Engineer: Two sequences to begin with. The target is the Y4mF family transcriptional regulator from Actinomycetaceae, possibly just one domain of it: MNALNGNMPPNNLASDRANDSTSGQFPLPTAQIGGVIKTARKEYGLTQQQLAELAGVSDRTVRTLEQGGLGPTLRSLLAVTGTLGLKVEVANR
The starting binder is a nanobody: DVQLQESGGGLVQAGGSLRLSCAASGSIRNVNVIGWWRQAPGKEREFVARIDTVGSKILADSVKGRFTISIDSAENTLALQMNRLKPEDTAVYYCFAIDFKFYWGQGTQVTVSS

This is the structural model for those sequences.
């Protein structure tokens, strides 16, 4: 149980936006990245705090990344994904 | 699979030093993260230190300035140099590695007497 009363603020990206109002809209890349991070962390059997310690970031940073939040730095994203053995790539459309 | 074997534990007086080693059966250079956790009796496992693939090191605040982590790539071993040991450092120390799986060894006992 990571939050008894909603300590983590809502992700501004998803709170009031139309992302849940239209079918066929692609999820934002940060939401997809967050889901992949969470899945990998769980496959390793790591808590968010353990992953944060391994990556050298705060547990709030890990929590925000997993929720697809825009607040974490690129450095933090790369530290977390690198710890999990995930690649971050940019591809042409 | 990576197999990990710890050595170097023992009994030491407070203020003393110990050097732990972890031998890996697979290439240590192929893991994403390698490091040390410890667990005292009746307590949760505690992060101690780790090295990532670019050589970046992180140590827990409780051991900074006293412990040093290093890799000997030629011998394919991870080391933890522990100086100025305190009774609260008493624990079983586990070597761990993260690749596409989480590997850990059997542990080595470190006991620091006052």
């Amino acid at each position: 149980m990571n939050a008894l009363n909603g300590n983590m603020p809502p992700n501004n990206l998803a709170s009031d936006r139309a992302n849940d109002s239209t079918s066929g809209q692609f999820p934002l890349p940060t939401a997809q990245i967050g889901g992949v991070i969470k899945t990998a962390r769980k496959e390793y059997g790591l808590t968010q705090q353990q992953l944060a310690e391994l990556a050298g970031v705060s547990d709030r940073t890990v929590r925000t990344l997993e929720q697809g939040g825009l607040g974490p730095t690129l450095r933090s994203l790369l530290a977390v994904t690198g710890t999990l053995g995930l690649k971050v790539e940019v591809a042409n459309r | 699979d990576v197999q990990l074997q710890e050595s170097g534990g023992g009994l030491v007086q407070a203020g003393g030093s110990l050097r732990l080693s972890c031998a890996a059966s697979g290439s240590i250079r192929n893991v994403n993260v390698i490091g040390w956790w410890r667990q005292a009796p009746g307590k949760e496992r505690e992060f101690v230190a780790r090295i990532d693939t670019v050589g970046s090191k992180i140590l827990a605040d409780s051991v900074k300035g006293r412990f040093t982590i290093s890799i000997d790539s030629a011998e394919n071993t991870l080391a933890l140099q522990m100086n100025r040991l305190k009774p609260e450092d008493t624990a079983v120390y586990y070597c761990f590695a993260i690749d596409f799986k989480f590997y850990w060894g059997q542990g080595t006992q470190v006991t620091v007497s006052s």
Where on the target does it sit?

Analyst: On a patch built from helix residues Tyr44, Gln50, Glu53, Leu54, Ala55, Gly82, Thr83 and Leu84, plus loop residues Leu46, Gly56 and Gly85. Binder numbering simply runs along the chain. The structures are modelled, not measured, and each verdict on binding is likewise computed, from how a structure prediction model rates the interface.

Engineer: The first candidate carries F96Y and F100I, both in CDR3. Phe96 packs against target Leu54, and Phe100 grazes Tyr44. Is predicted binding diminished in the F96Y, F100I variant?

Analyst: Yes, greatly diminished, so the starting design remains the current lead. The model finds no trustworthy placement for either new residue. Tyr96 puts a polar hydroxyl on a ring that faces greasy Leu54, a plausible cost, but the pair can't be separated.

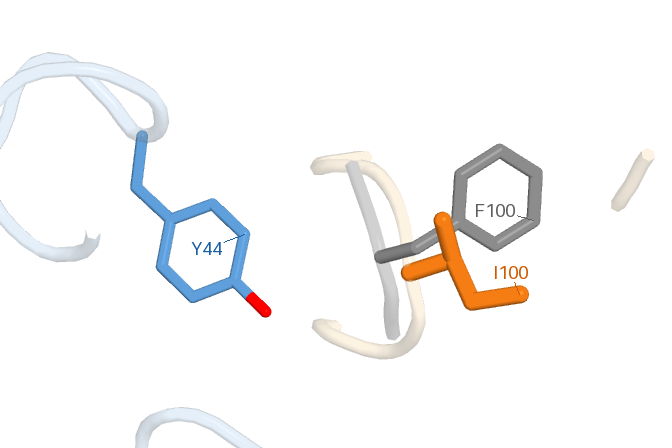
Close-up of F100I over the earlier pose, with the old side chain gray, the new one orange and target Tyr44 blue. Throughout, dashed lines are the polar contacts of just the one model drawn; the text counts only contacts that most of the models share.

Engineer: Next, N32Y in CDR1 with I58N in CDR2. Asn32 lightly touches Tyr44, Gly82, Thr83, Leu84 and Gly85; Ile58 skims Glu53, Leu54, Ala55 and Gly56. Does this variant weaken or strengthen the predicted association?

Analyst: Weakens it, by a wide margin, and the lead is unchanged. No reliable contacts emerge. Tyrosine is much bulkier than asparagine, and Asn58 swaps a greasy side chain for a polar one; either could hurt.

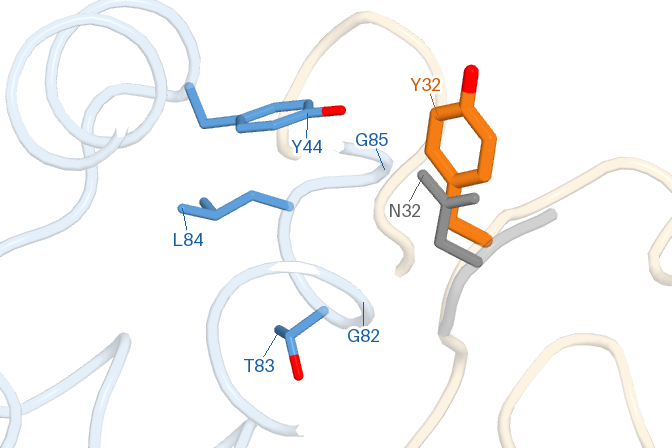
Close-up of N32Y with target residues Tyr44, Gly82, Thr83, Leu84 and Gly85.

Engineer: Now N32K with F96W. Asn32 has those same light contacts, and Phe96 packs on Leu54. I hope you don't mind my asking, but does the pair reduce how well the binder is expected to hold onto the target?

Analyst: Yes, the predicted hold is much reduced, and neither mutation is kept. The binder's placement is again uncertain. Lys32 brings length and a positive charge, and Trp96 is larger than phenylalanine, so crowding is a reasonable suspicion at both positions.

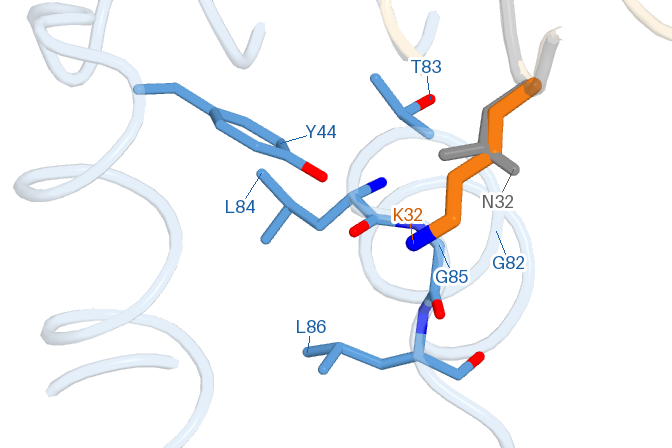
Close-up of N32K over the earlier pose, with target residues Tyr44, Gly82, Thr83, Leu84, Gly85 and Leu86.

Engineer: R50I and F102A come together. The Arg50 side chain hydrogen-bonds to the backbone of Leu54 and packs on that residue, while Phe102 packs on Leu46. True or false: the pair makes the binder a weaker predicted binder?

Analyst: True, far weaker, so the current lead stays. The modelled interface can't be relied on. An isoleucine side chain cannot form Arg50's hydrogen bond, which probably matters, though the loss of the Phe102 ring may contribute.

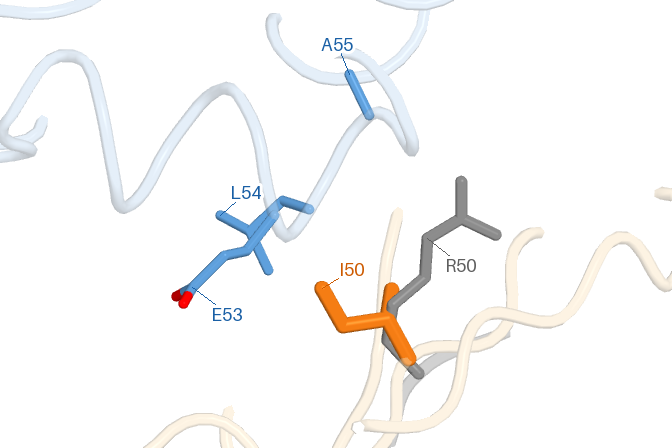
Close-up of R50I over the earlier pose, with target residues Glu53, Leu54 and Ala55.

Engineer: D99R plus F102G. Asp99 makes a backbone hydrogen bond to Tyr44, and Phe102 packs on Leu46. Is predicted binding diminished here?

Analyst: No, it is essentially undiminished, but with no gain the lead is kept as it was. The pose shifts: Arg99 has no lasting contact with the target, and Gly102 only brushes Tyr44. The contacts don't show what makes up for those losses.

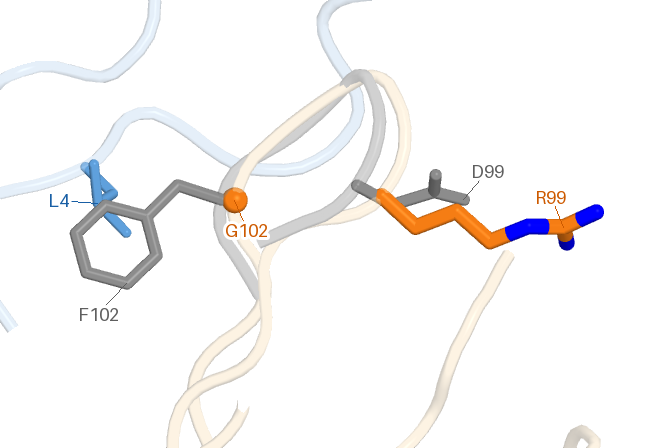
Close-up of F102G and D99R, the old binder laid onto the new pose, with target Leu4.

Engineer: F102E alone, again replacing the ring that packs on Leu46. Does it weaken or strengthen the predicted association?

Analyst: Weakens it severely, and Phe102 stays in the lead. The model offers no dependable pose. A negatively charged side chain is a poor substitute for a greasy ring beside leucine, which is the likely reason.

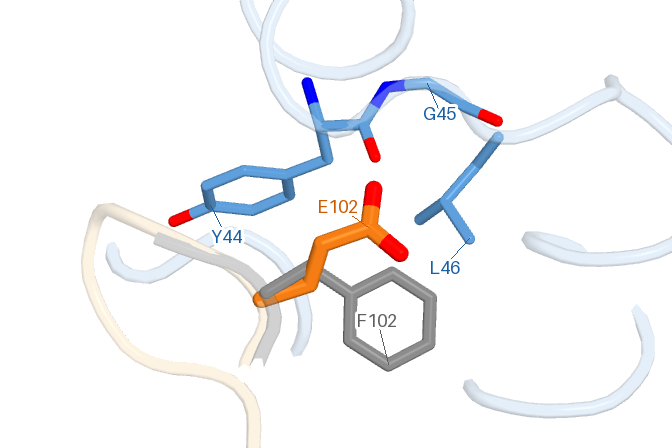
Close-up of F102E over the earlier pose, with target residues Tyr44, Gly45 and Leu46.

Engineer: N32S on its own, where Asn32 lightly touches Tyr44 and the Gly82 to Gly85 stretch. Does it reduce the expected hold on the target?

Analyst: Yes, by a large amount, so Asn32 remains. The binder's position is left unresolved. Serine is small and polar but lacks asparagine's amide, so polarity alone seems not to be enough.

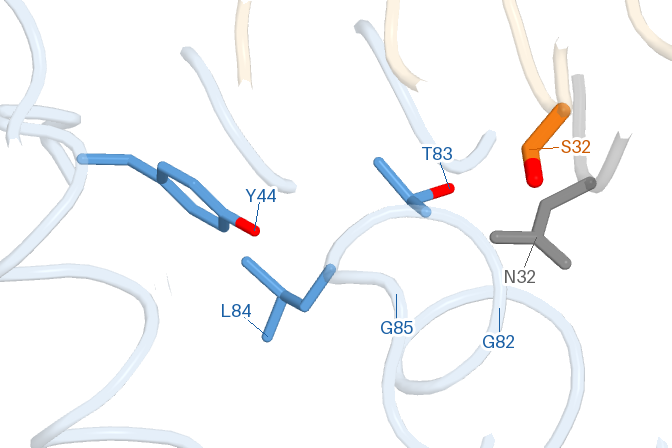
Close-up of N32S with target residues Tyr44, Gly82, Thr83, Leu84 and Gly85.

Engineer: N32T with I98V. Asn32 has the same light contacts, and Ile98 packs on Tyr44. True or false: this makes a weaker predicted binder?

Analyst: True, much weaker, and the lead doesn't change. Neither new residue can be placed with confidence. Threonine also lacks the amide, which fits the N32S result; Val98 is slightly shorter than isoleucine, and its share is unknown.

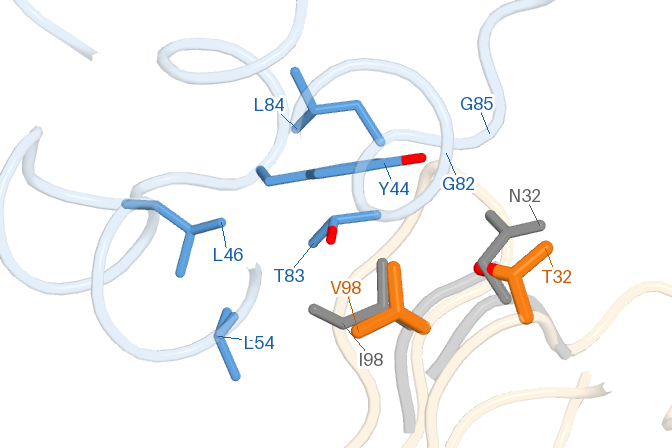
Close-up of I98V and N32T over the earlier pose, with target residues Tyr44, Leu46, Leu54, Gly82, Thr83, Leu84 and Gly85.

Engineer: D99Y and K101I, neighbors in CDR3. Asp99 has its backbone hydrogen bond to Tyr44, and Lys101 grazes the same residue. Is predicted binding diminished?

Analyst: Yes, plainly diminished, so both original residues stay. The new contacts are too uncertain to read. Both mutations replace a charged side chain with an uncharged one, but nothing shows which matters.

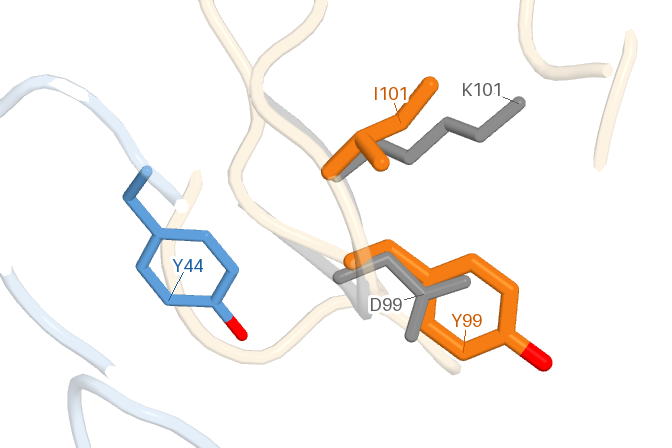
Close-up of K101I and D99Y over the earlier pose, with target Tyr44.

Engineer: N32Y returns, this time without I58N. Asn32's light contacts are as before. Does it weaken or strengthen the predicted association?

Analyst: Weakens it, again by a wide margin, leaving the lead intact. No firm pose appears. So N32Y is damaging by itself in the predictions, probably through its bulk, while the effect of I58N remains open.

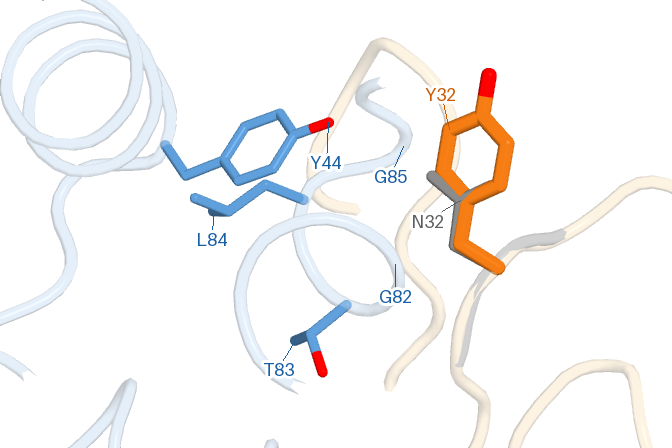
Close-up of N32Y over the earlier pose, with target residues Tyr44, Gly82, Thr83, Leu84 and Gly85.

Engineer: N30S in CDR1 with I98M in CDR3. Asn30 has no steady contact with the target; Ile98 packs on Tyr44. Does this pair reduce the predicted hold?

Analyst: No, the hold is predicted to become firmer, and both mutations enter the current lead. The pose shifts. Met98 packs on Tyr44 and Thr83, the Asn32 side chain hydrogen-bonds to Tyr44 and packs on Gly85, and Ile58 packs on Ala55. Asp99's backbone bond is lost. Methionine's longer, flexible side chain may help, but N30S isn't tested separately.

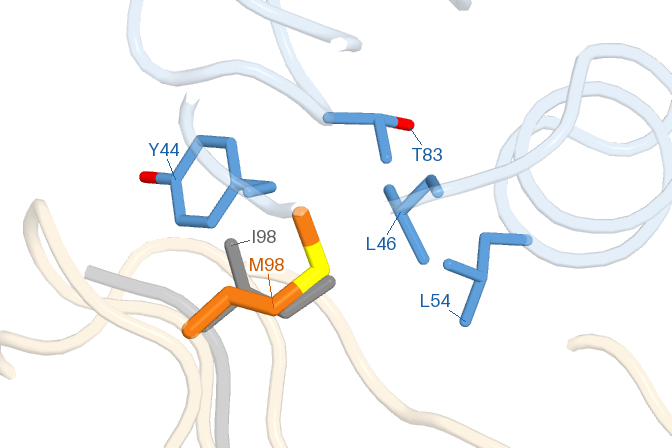
Close-up of I98M with target residues Tyr44, Leu46, Leu54 and Thr83.

Engineer: On that lead, I58L and M98F. Ile58 packs on Ala55 and Gly56, Met98 on Tyr44 and Thr83. True or false: the predicted binder is weaker?

Analyst: True, far weaker, so Ile58 and Met98 stay. The model can't settle the interface. Phenylalanine is more rigid than methionine and may fit less easily, though I58L could share the blame.

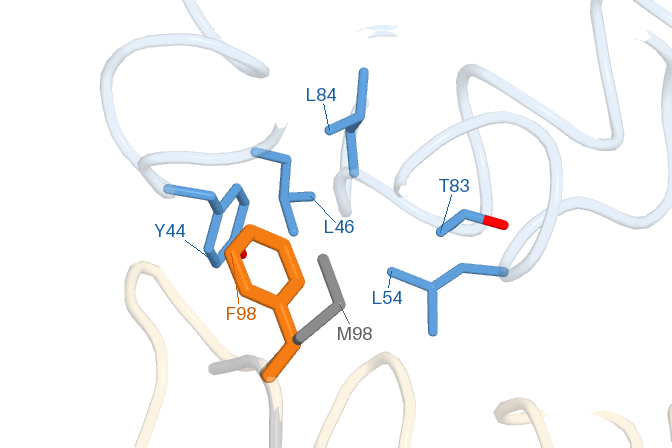
Close-up of M98F over the earlier pose, with target residues Tyr44, Leu46, Leu54, Thr83 and Leu84.

Engineer: R50K alone. The Arg50 side chain hydrogen-bonds to the Leu54 backbone and packs on Leu54. Is predicted binding diminished?

Analyst: Yes, drastically, and Arg50 is retained. Lys50 has no contact that can be trusted. Lysine keeps the positive charge, so charge alone appears insufficient; arginine's larger, flatter end group is probably what counts.

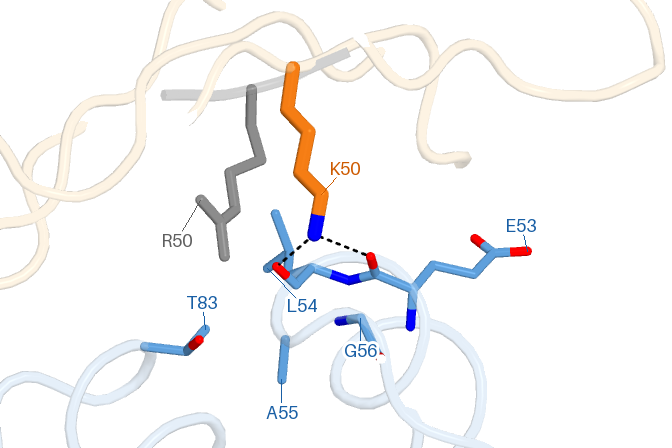
Close-up of R50K with target residues Glu53, Leu54, Ala55, Gly56 and Thr83.

Engineer: F102L, where Phe102 now packs on Tyr44 and Leu46. Does it weaken or strengthen the predicted association?

Analyst: Strengthens it, and F102L joins the lead. Leu102 stays greasy but touches Tyr44 and Leu46 only lightly, so the contacts don't explain the gain. Perhaps a smaller side chain relieves crowding.

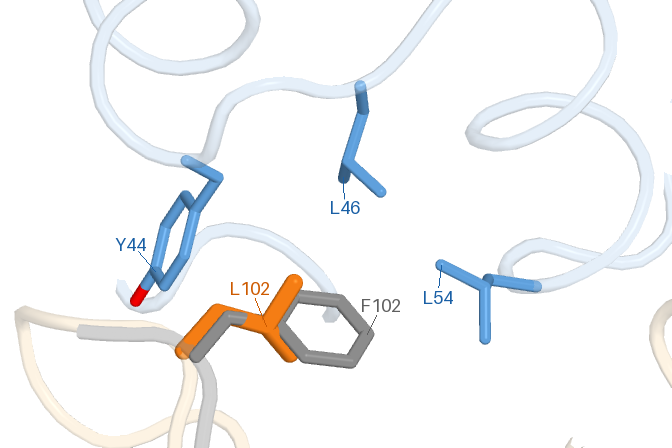
Close-up of F102L with target residues Tyr44, Leu46 and Leu54.

Engineer: F100Y with L102Q. Phe100 makes a backbone hydrogen bond to Tyr44, and Leu102 lightly touches Tyr44 and Leu46. Does the pair reduce the expected hold?

Analyst: Yes, it is clearly reduced, so neither is adopted. Yet Tyr100 keeps the backbone bond, and Gln102 gains a side-chain hydrogen bond to the Tyr44 backbone and packs on Tyr44. The contacts look richer, so they don't account for the loss.

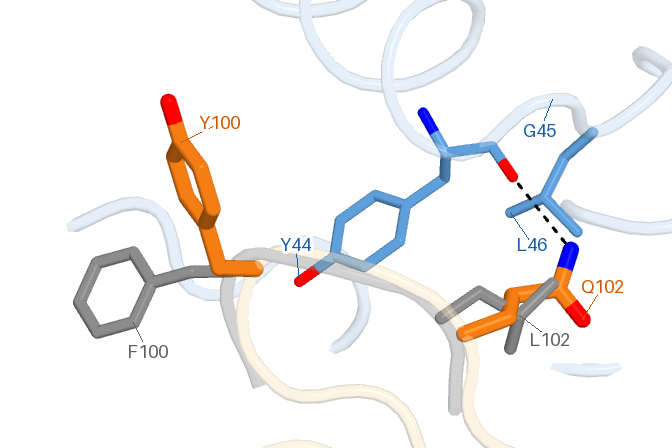
Close-up of L102Q and F100Y with target residues Tyr44, Gly45 and Leu46.

Engineer: V33L in CDR1, replacing a valine that packs on Thr83. True or false: it makes a weaker predicted binder?

Analyst: False; predicted binding barely shifts, and Val33 stays in the lead. In a shifted pose, Leu33 reaches Leu54 as well as Thr83. Asn32's side chain trades its bond to Tyr44 for bonds to the backbones of Gly82 and Thr83. Gains and losses may roughly cancel.

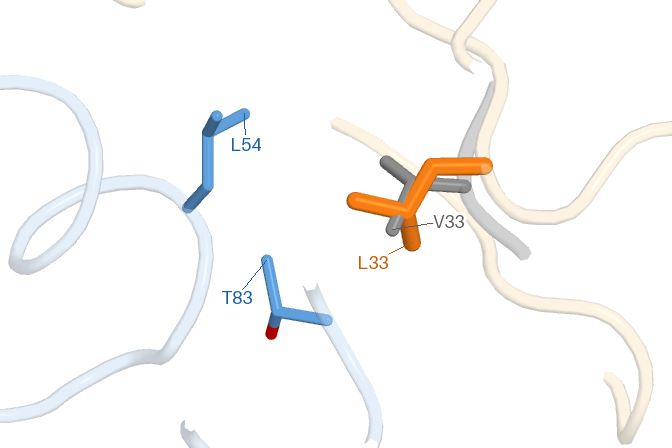
Close-up of V33L with target residues Leu54 and Thr83.

Engineer: V33G and K101G. Val33 packs on Thr83, and Lys101 skims Tyr44. Is predicted binding diminished?

Analyst: Yes, profoundly, so the lead is untouched. The pose is no longer credible. Gly33 has no side chain to pack on Thr83, a likely cost, but K101G also removes a long, charged side chain.

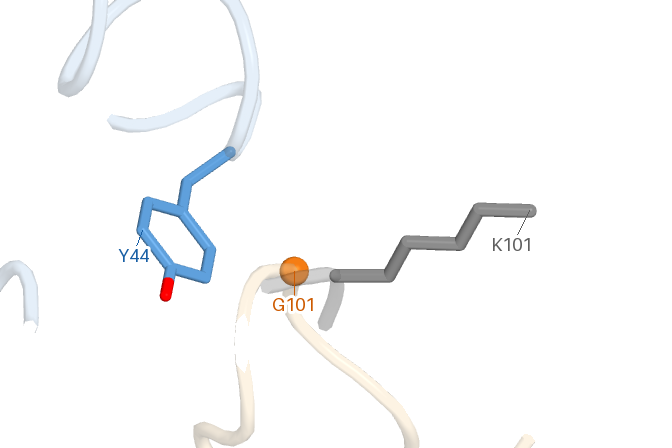
Close-up of K101G over the earlier pose, with target Tyr44.

Engineer: N32A with F100Y. Asn32 hydrogen-bonds to Tyr44 and packs on Gly85; Phe100 has its backbone bond to Tyr44. Does this weaken or strengthen the predicted association?

Analyst: Weakens it, clearly, and both original residues remain. Ala32 just grazes Thr83 and Gly85, while Tyr100 keeps the backbone bond. Alanine cannot replace asparagine's side-chain hydrogen bond, a probable factor, though F100Y may add to the loss.

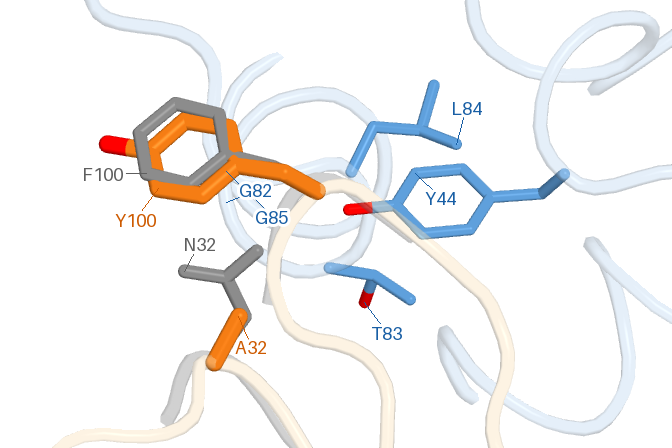
Close-up of N32A and F100Y with target residues Tyr44, Gly82, Thr83, Leu84 and Gly85.

Engineer: D52N in CDR2 with D99R in CDR3. Asp52 has no steady contact with the target, and Asp99 lightly touches Tyr44. Does the pair reduce the predicted hold?

Analyst: No, the hold is predicted to become firmer, and both mutations join the lead. Asn52 still makes no steady contact, Arg99 touches Tyr44 just as lightly, and Ile58 loses its packing on Ala55. The contacts don't explain the improvement. Less negative charge on the binder is one possibility.

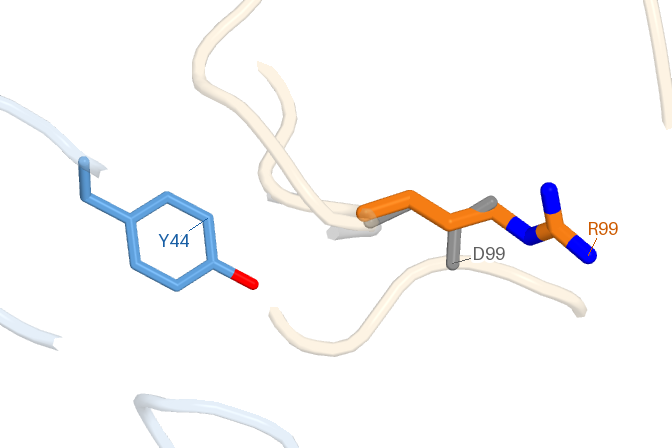
Close-up of D99R with target Tyr44.

Engineer: So which design comes out best overall?

Analyst: This one, carrying N30S, D52N, I98M, D99R and F102L. Its predicted binding is far stronger than the starting design's, with moderate confidence in the modelled interface: DVQLQESGGGLVQAGGSLRLSCAASGSIRSVNVIGWWRQAPGKEREFVARINTVGSKILADSVKGRFTISIDSAENTLALQMNRLKPEDTAVYYCFAMRFKLYWGQGTQVTVSS

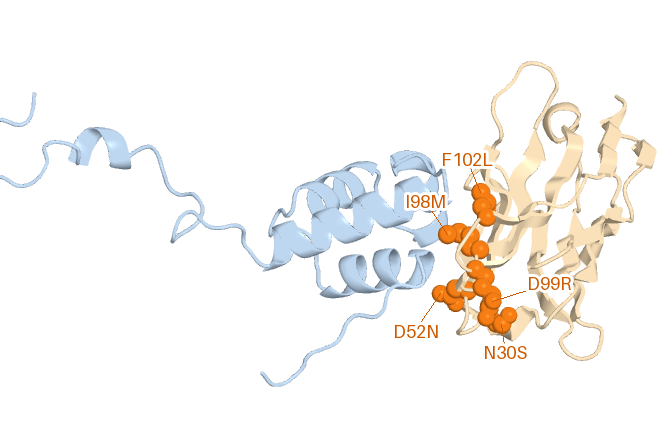
The whole final complex, with the target pale blue, the binder pale orange and the side chains that differ from the start shown as orange spheres.

Engineer: What does this target want from a binder?

Analyst: The predictions favor a greasy surface with a few exact polar contacts. Arg50 bonds to the Leu54 backbone, and even lysine fails there. Asn32 bonds to Tyr44 and packs on Gly85; every replacement tried scores worse, with tyrosine and serine doing so alone.

Around them, Phe96 packs on Leu54, and both variants that change it lose, though always with a partner mutation. Position 33 wants a greasy side chain against Thr83: valine and leucine serve about equally, while glycine fails alongside K101G. At 98, flexible methionine spans Tyr44, Leu46 and Thr83, and phenylalanine looks risky. At 102, leucine is favored and glutamate is to be avoided. Phe100 offers a backbone bond to Tyr44 and is best left alone, since both F100Y pairs lose.

Trp37, on Leu46 and Gln50, and Phe47, on Glu53 and Leu54, also carry the interface but are never varied. The benefits of N30S, D52N and D99R remain unseparated from their partners. Whether any of these designs really binds is unknown.